The target is the endoribonuclease MazF from Actinomycetes: MKVEPKRGDLWTLAGGGGKLTTKPRPALIITSDVFSDFDFVTVLLITTDHTEGFTRIPIPASQQTGLTEPSMIQADTIVTVLRRNLQQRCGYVTPTVLAKVREVVTAYLGFGG

The starting design is an 83-residue minibinder: MSEDIEKRIEKLRKEIKRKIAKFKDPLDKVIVALLLKAEAEFDFYDENYKKGDIELVDEYKEKLEKLAKEIIEEIAEEAKKNQ

The binder's second helix lies across target Phe35, Phe38 and Phe40, while its second and third helices both meet target Phe111. Binder Asp25 and Asp28 form salt bridges with target Arg102 and Arg7, respectively. All structures and binding changes here are computed predictions, not laboratory measurements. Each variant is made from, and compared with, the best design so far, called the template.

The swap E39L has a negative predicted effect. In the template, binder Glu39 rests against target Phe38 and Phe40. Leucine might seem a natural partner for these rings, but the variant cannot be placed reliably on the target, so its contacts offer no explanation.

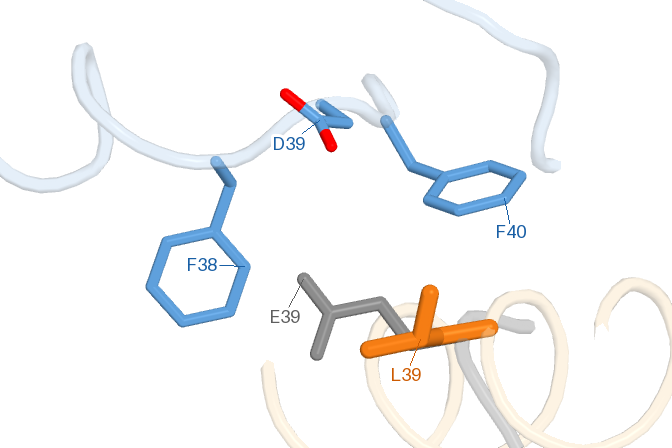
E39L beside target Phe38, Asp39 and Phe40, with the old side chain gray, the new one orange and target residues blue. Each close-up shows one of several predicted models, with close polar atoms joined by dashes; the discussion ignores those that don't recur across predictions.

Q83H leaves predicted binding about the same. The binder's terminal glutamine only grazes target Gly112 and Gly113, and histidine only grazes Gly112, so there seems little to gain or lose.

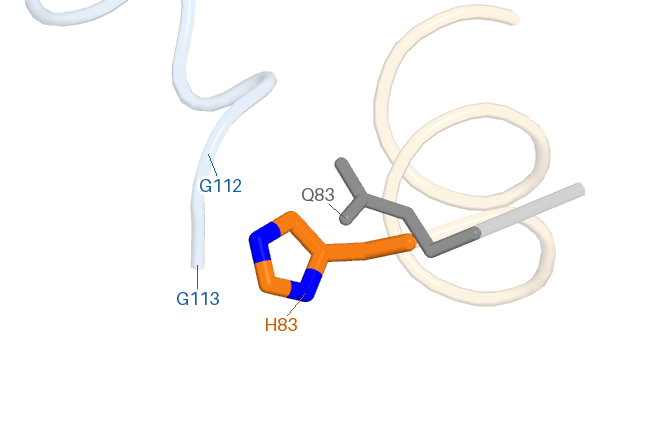
Q83H near target Gly112 and Gly113.

Together, L36Y and E39Y are predicted to be neutral. On the second helix, binder Tyr36 keeps the contact with target Phe38, while Tyr39 retains both neighboring rings and adds hydrogen bonds to target Asp39. Binder Ile31 loses target Phe35, perhaps offsetting the gain. Neither swap is kept.

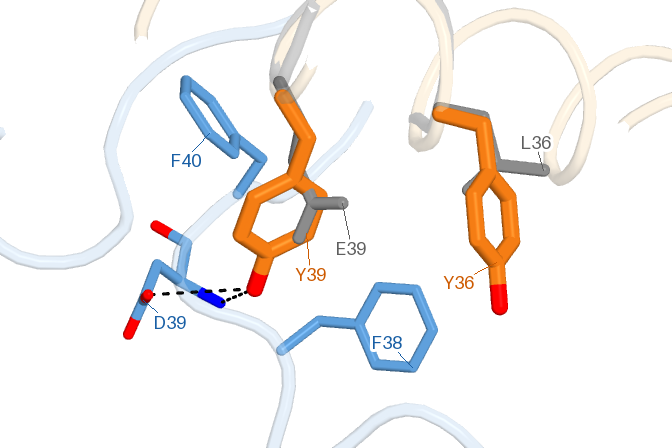
L36Y and E39Y with target Phe38, Asp39 and Phe40.

The A38S variant is predicted to bind more weakly. Binder Ala38 sits against target Phe40 and Thr80. No dependable arrangement emerges with serine, whose hydroxyl may be costly to bury there.

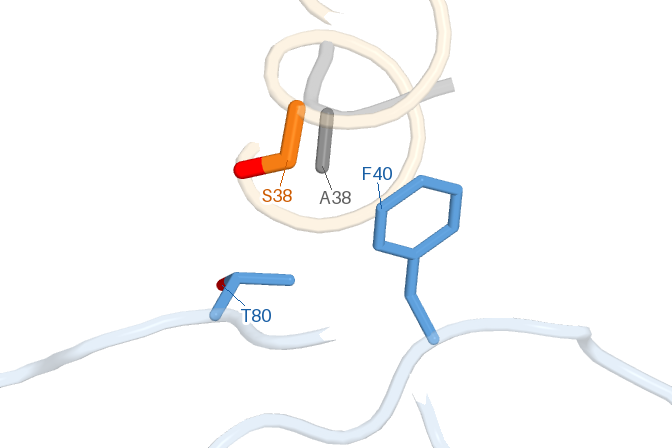
A38S beside target Phe40 and Thr80.

Combining K24D and K80R has a large positive predicted effect. On the binder's third helix, Lys80 hardly reaches target Gly110 and Gly112, whereas arginine hydrogen-bonds to the Gly110 backbone and leans on target Phe111. Binder loop position 24 makes no lasting contact either way, which suggests arginine as the cause without isolating it. Both swaps enter the template.

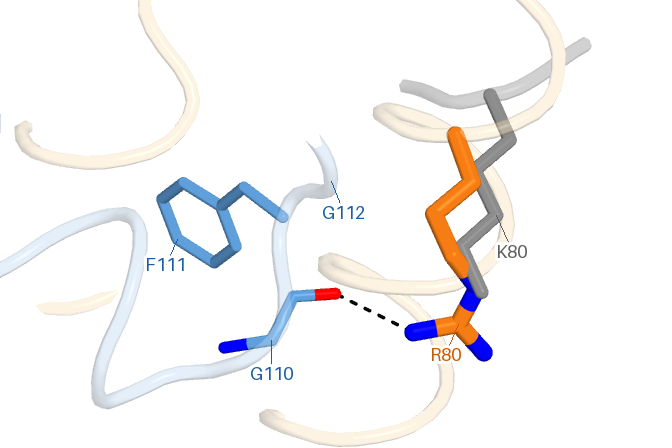
K80R with target Gly110, Phe111 and Gly112.

With F42Y, the binder is predicted to bind more tightly. Its second-helix Phe42 touches only target Phe40. Tyrosine keeps that contact, reaches target Leu82 and hydrogen-bonds to target Arg84. Either addition could help, and the swap is carried forward.

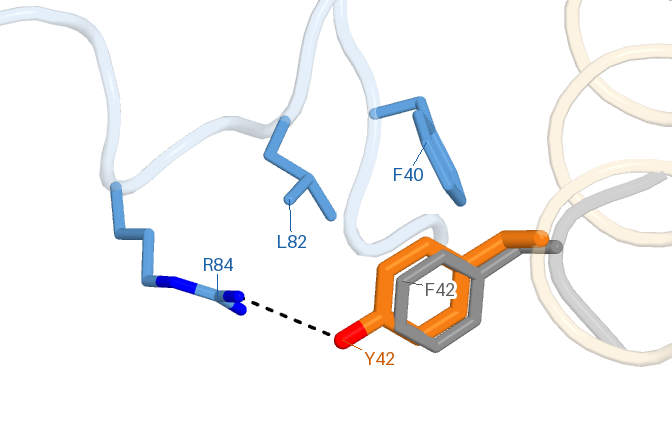
F42Y among target Phe40, Leu82 and Arg84.

The predicted effect of R80I is negative. The hydrogen bond to target Gly110 and the packing against target Phe111 give way to a glancing touch on Gly110. An isoleucine side chain cannot donate a hydrogen bond, which probably makes it a poor partner for exposed backbone.

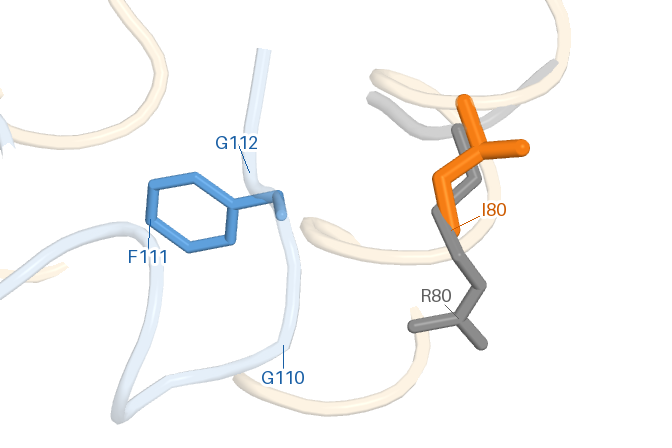
R80I near target Gly110, Phe111 and Gly112.

I75S is predicted to tighten binding, and it joins the template. Both side chains touch target Phe111 from the third helix, but new contacts appear elsewhere: binder Pro26 with target Thr106, binder Leu27 with target Val105, and binder Ala76 with target Gly110. The smaller residue may let the helices settle closer to the target.

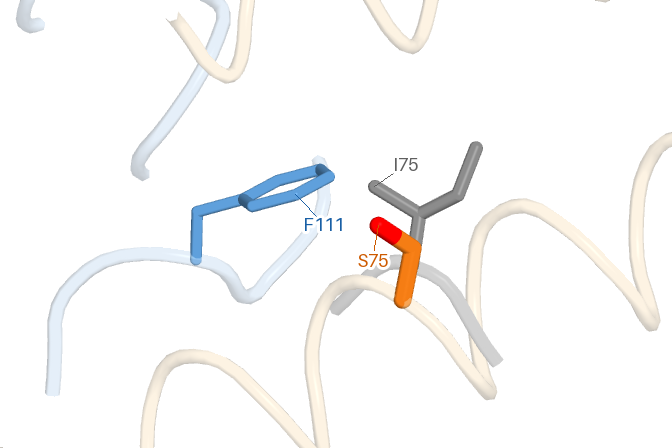
I75S beside target Phe111.

S75W is predicted to bind far more weakly. Tryptophan still meets target Phe111, but binder Pro26 loses target Thr106 and binder Tyr42 loses target Leu82. Bulk at this position seems to disturb the fit across the interface.

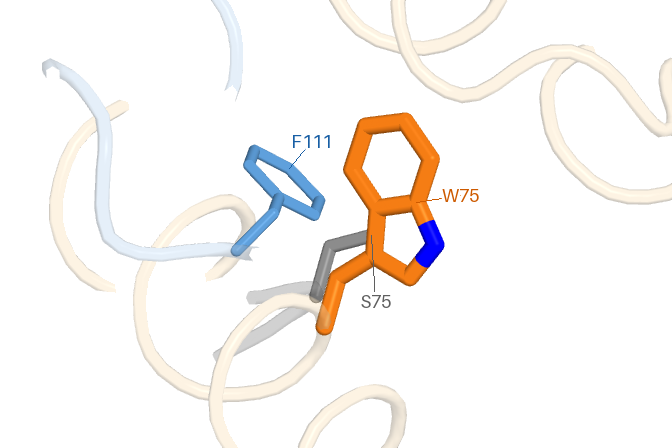
S75W beside target Phe111.

K50D makes little predicted difference and is not kept. Neither lysine nor aspartate holds a contact with the target from this part of the second helix, which may be why reversing the charge is tolerated.

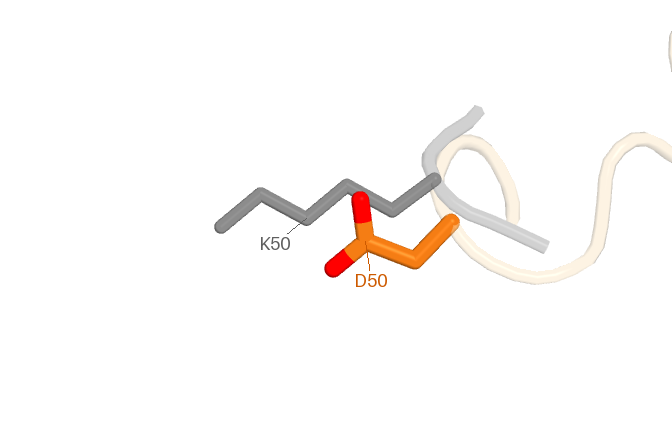
K50D, with no target residue close enough to draw.

For Y42M, predicted binding is essentially unchanged. Flexible, nonpolar methionine covers target Phe40 and Leu82 just as tyrosine does. The hydrogen bond to target Arg84 is already absent from the current template, so reaching Leu82 looks like the more important feature. Tyrosine stays.

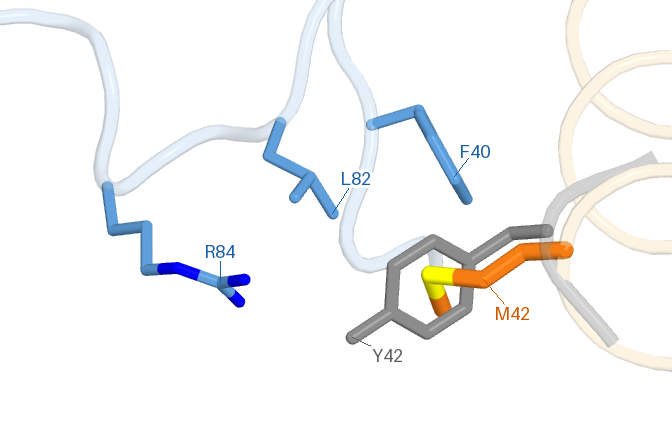
Y42M among target Phe40, Leu82 and Arg84.

The pair V32A and A38P has a strongly negative predicted effect. In the template, binder Val32 touches target Phe35, and binder Ala38 touches target Phe40 and Thr80. The variant finds no convincing placement. Proline may distort the second helix and alanine may remove useful packing, but their shares cannot be separated.

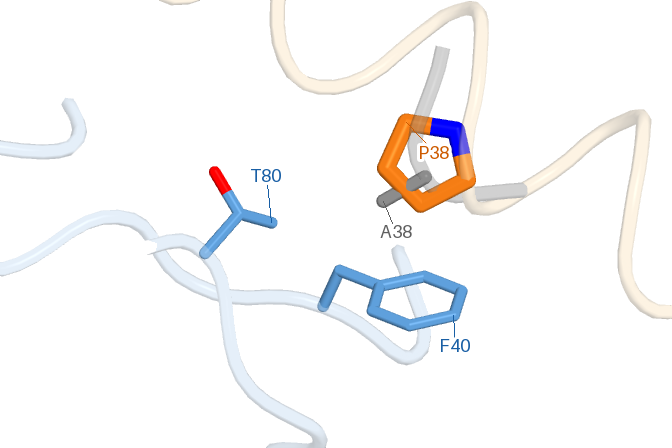
A38P beside target Phe40 and Thr80.

A variant carrying D25K and L27R is predicted to bind much more weakly. Binder Asp25, in the loop before the second helix, normally pairs with target Arg102, while binder Leu27 lies against that arginine and target Val105. Two new positive charges plausibly repel Arg102, although the modelled complex is too uncertain to show this, and neither swap is tested alone.

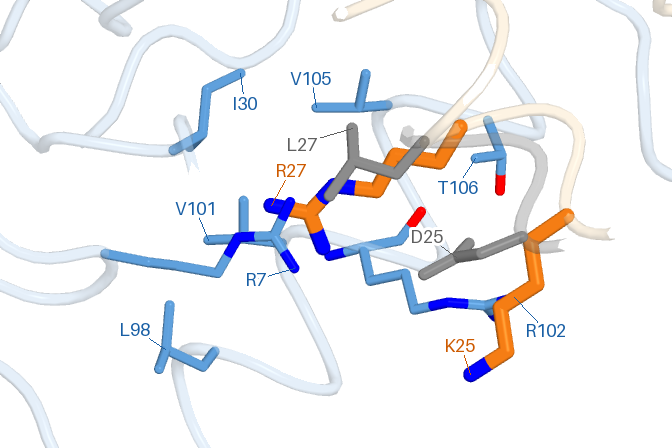
D25K and L27R laid onto the earlier design's pose, near target residues including Arg7, Arg102 and Val105.

D28V also has a large negative predicted effect. Valine preserves the contact with target Phe35 but cannot replace the salt bridge to target Arg7. Binder Pro26 and Ile31 lose target Thr106 and Phe35, respectively, suggesting that the charge pair helps seat this end of the second helix.

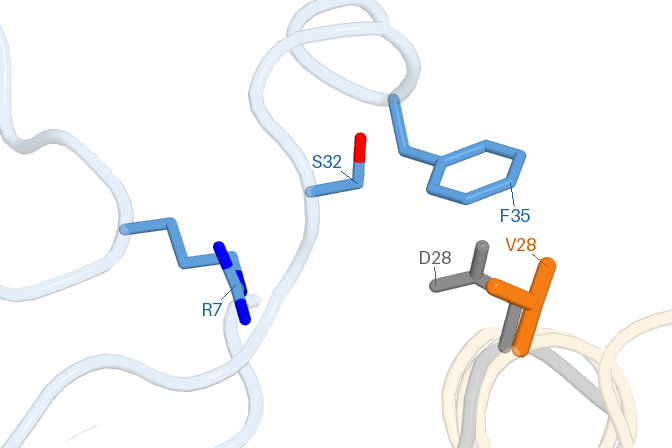
D28V with target Arg7, Ser32 and Phe35.

Y42I sharply weakens predicted binding. Isoleucine retains target Phe40 but loses target Leu82. Being hydrophobic is apparently not enough, since this short, branched side chain lacks the reach of tyrosine or methionine.

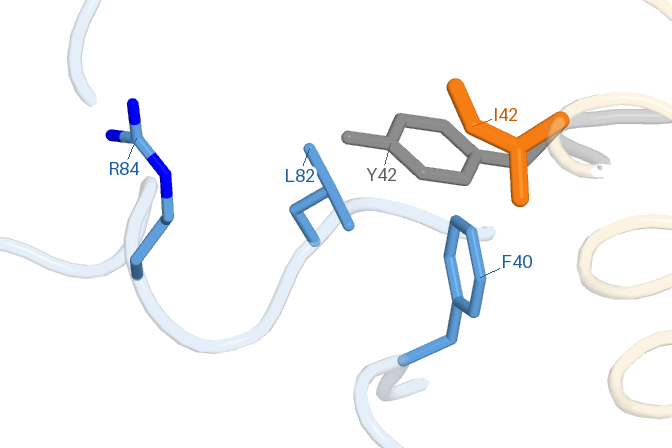
Y42I among target Phe40, Leu82 and Arg84.

K29V with R80N is neutral in the prediction, so the template stands. Binder position 29 has no persistent target contact before or after. Asparagine preserves the hydrogen bond to the backbone of target Gly110 and adds others to Gly112 and Gly113. This hints that hydrogen bonding matters more than positive charge at binder position 80.

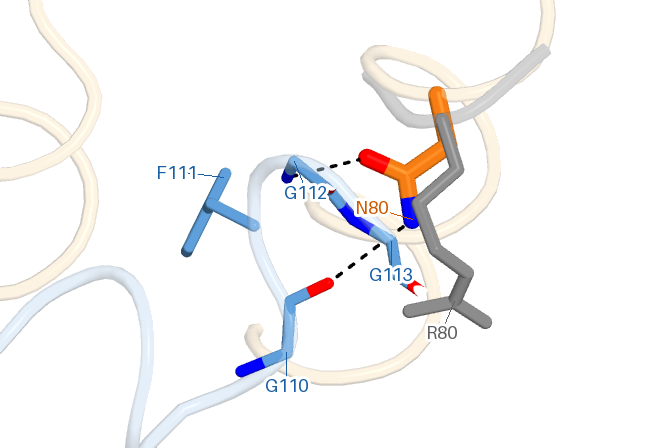
R80N along target Gly110, Phe111, Gly112 and Gly113.

With R80E, the design is predicted to bind more weakly. Glutamate gives up the bond to target Gly110 and merely brushes target Gly112 and Gly113. Like isoleucine, it has no side-chain donor for backbone carbonyls, a likely reason for the decline.

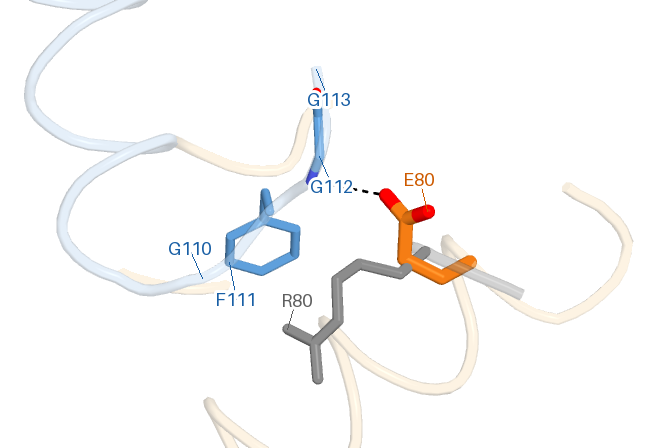
R80E along target Gly110, Phe111, Gly112 and Gly113.

The predicted effect of L35E is strongly negative. Binder Leu35 nestles among target Phe35, Phe38, Phe40 and Val41. Glutamate keeps only Phe40 of these, touches target Thr80 and hydrogen-bonds to target Thr31 and Thr42. Binder Ile31 gains target Thr42, but binder Pro26 and Glu39 lose target Thr106 and Phe38, respectively. The new bonds probably cannot repay the cost of burying a charge in a nonpolar patch.

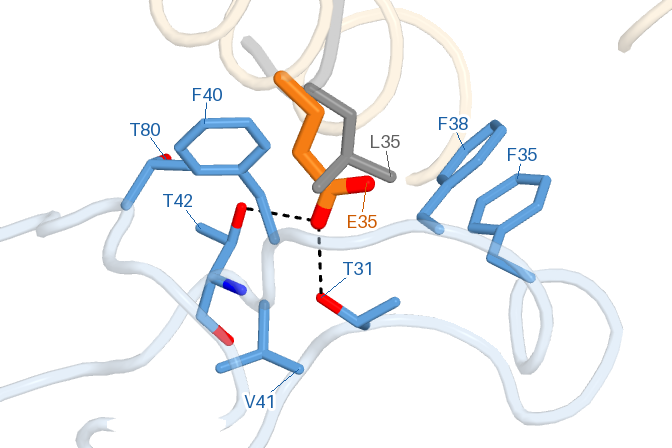
L35E among target residues including Thr31, Phe35, Phe38, Phe40 and Thr42.

The best design carries K24D, F42Y, I75S and K80R. Its interface is modelled with confidence, and it is predicted to bind far more tightly than the starting design.

Its sequence is: MSEDIEKRIEKLRKEIKRKIAKFDDPLDKVIVALLLKAEAEYDFYDENYKKGDIELVDEYKEKLEKLAKEIIEESAEEARKNQ

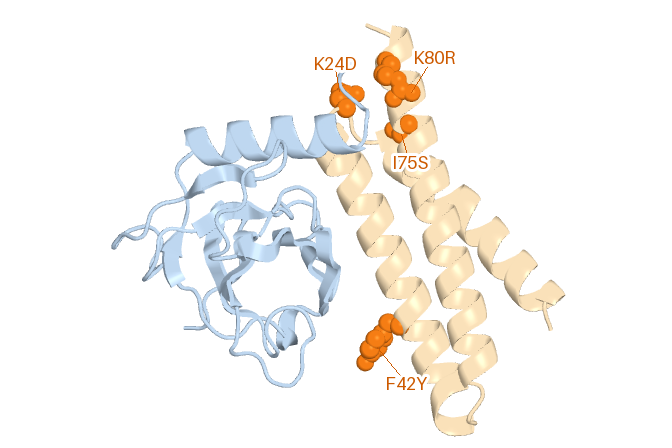
The whole final complex, with the target pale blue, the binder pale orange and side chains that differ from the start as orange spheres.

Against this target, the predictions favor a nonpolar center on the binder's second helix, with Leu35 among the target's phenylalanines and Ala38 against target Phe40 and Thr80. Binder position 42 does best with a side chain that spans target Phe40 and Leu82, as tyrosine and methionine do. Acidic residues at binder positions 25 and 28 complement target Arg102 and Arg7, with the more direct evidence at 28.

On the third helix, the predictions favor a small residue such as serine at 75, beside target Phe111. At 80 they favor a donor that engages the target's backbone at Gly110, such as arginine or possibly asparagine.

They disfavor an acid at binder position 35, serine and probably proline at 38, leucine at 39, isoleucine at 42, bulk at 75 and side chains without a donor at 80. Removing the acid at 28 or adding positive charges at 25 and 27 together is also expected to weaken binding greatly.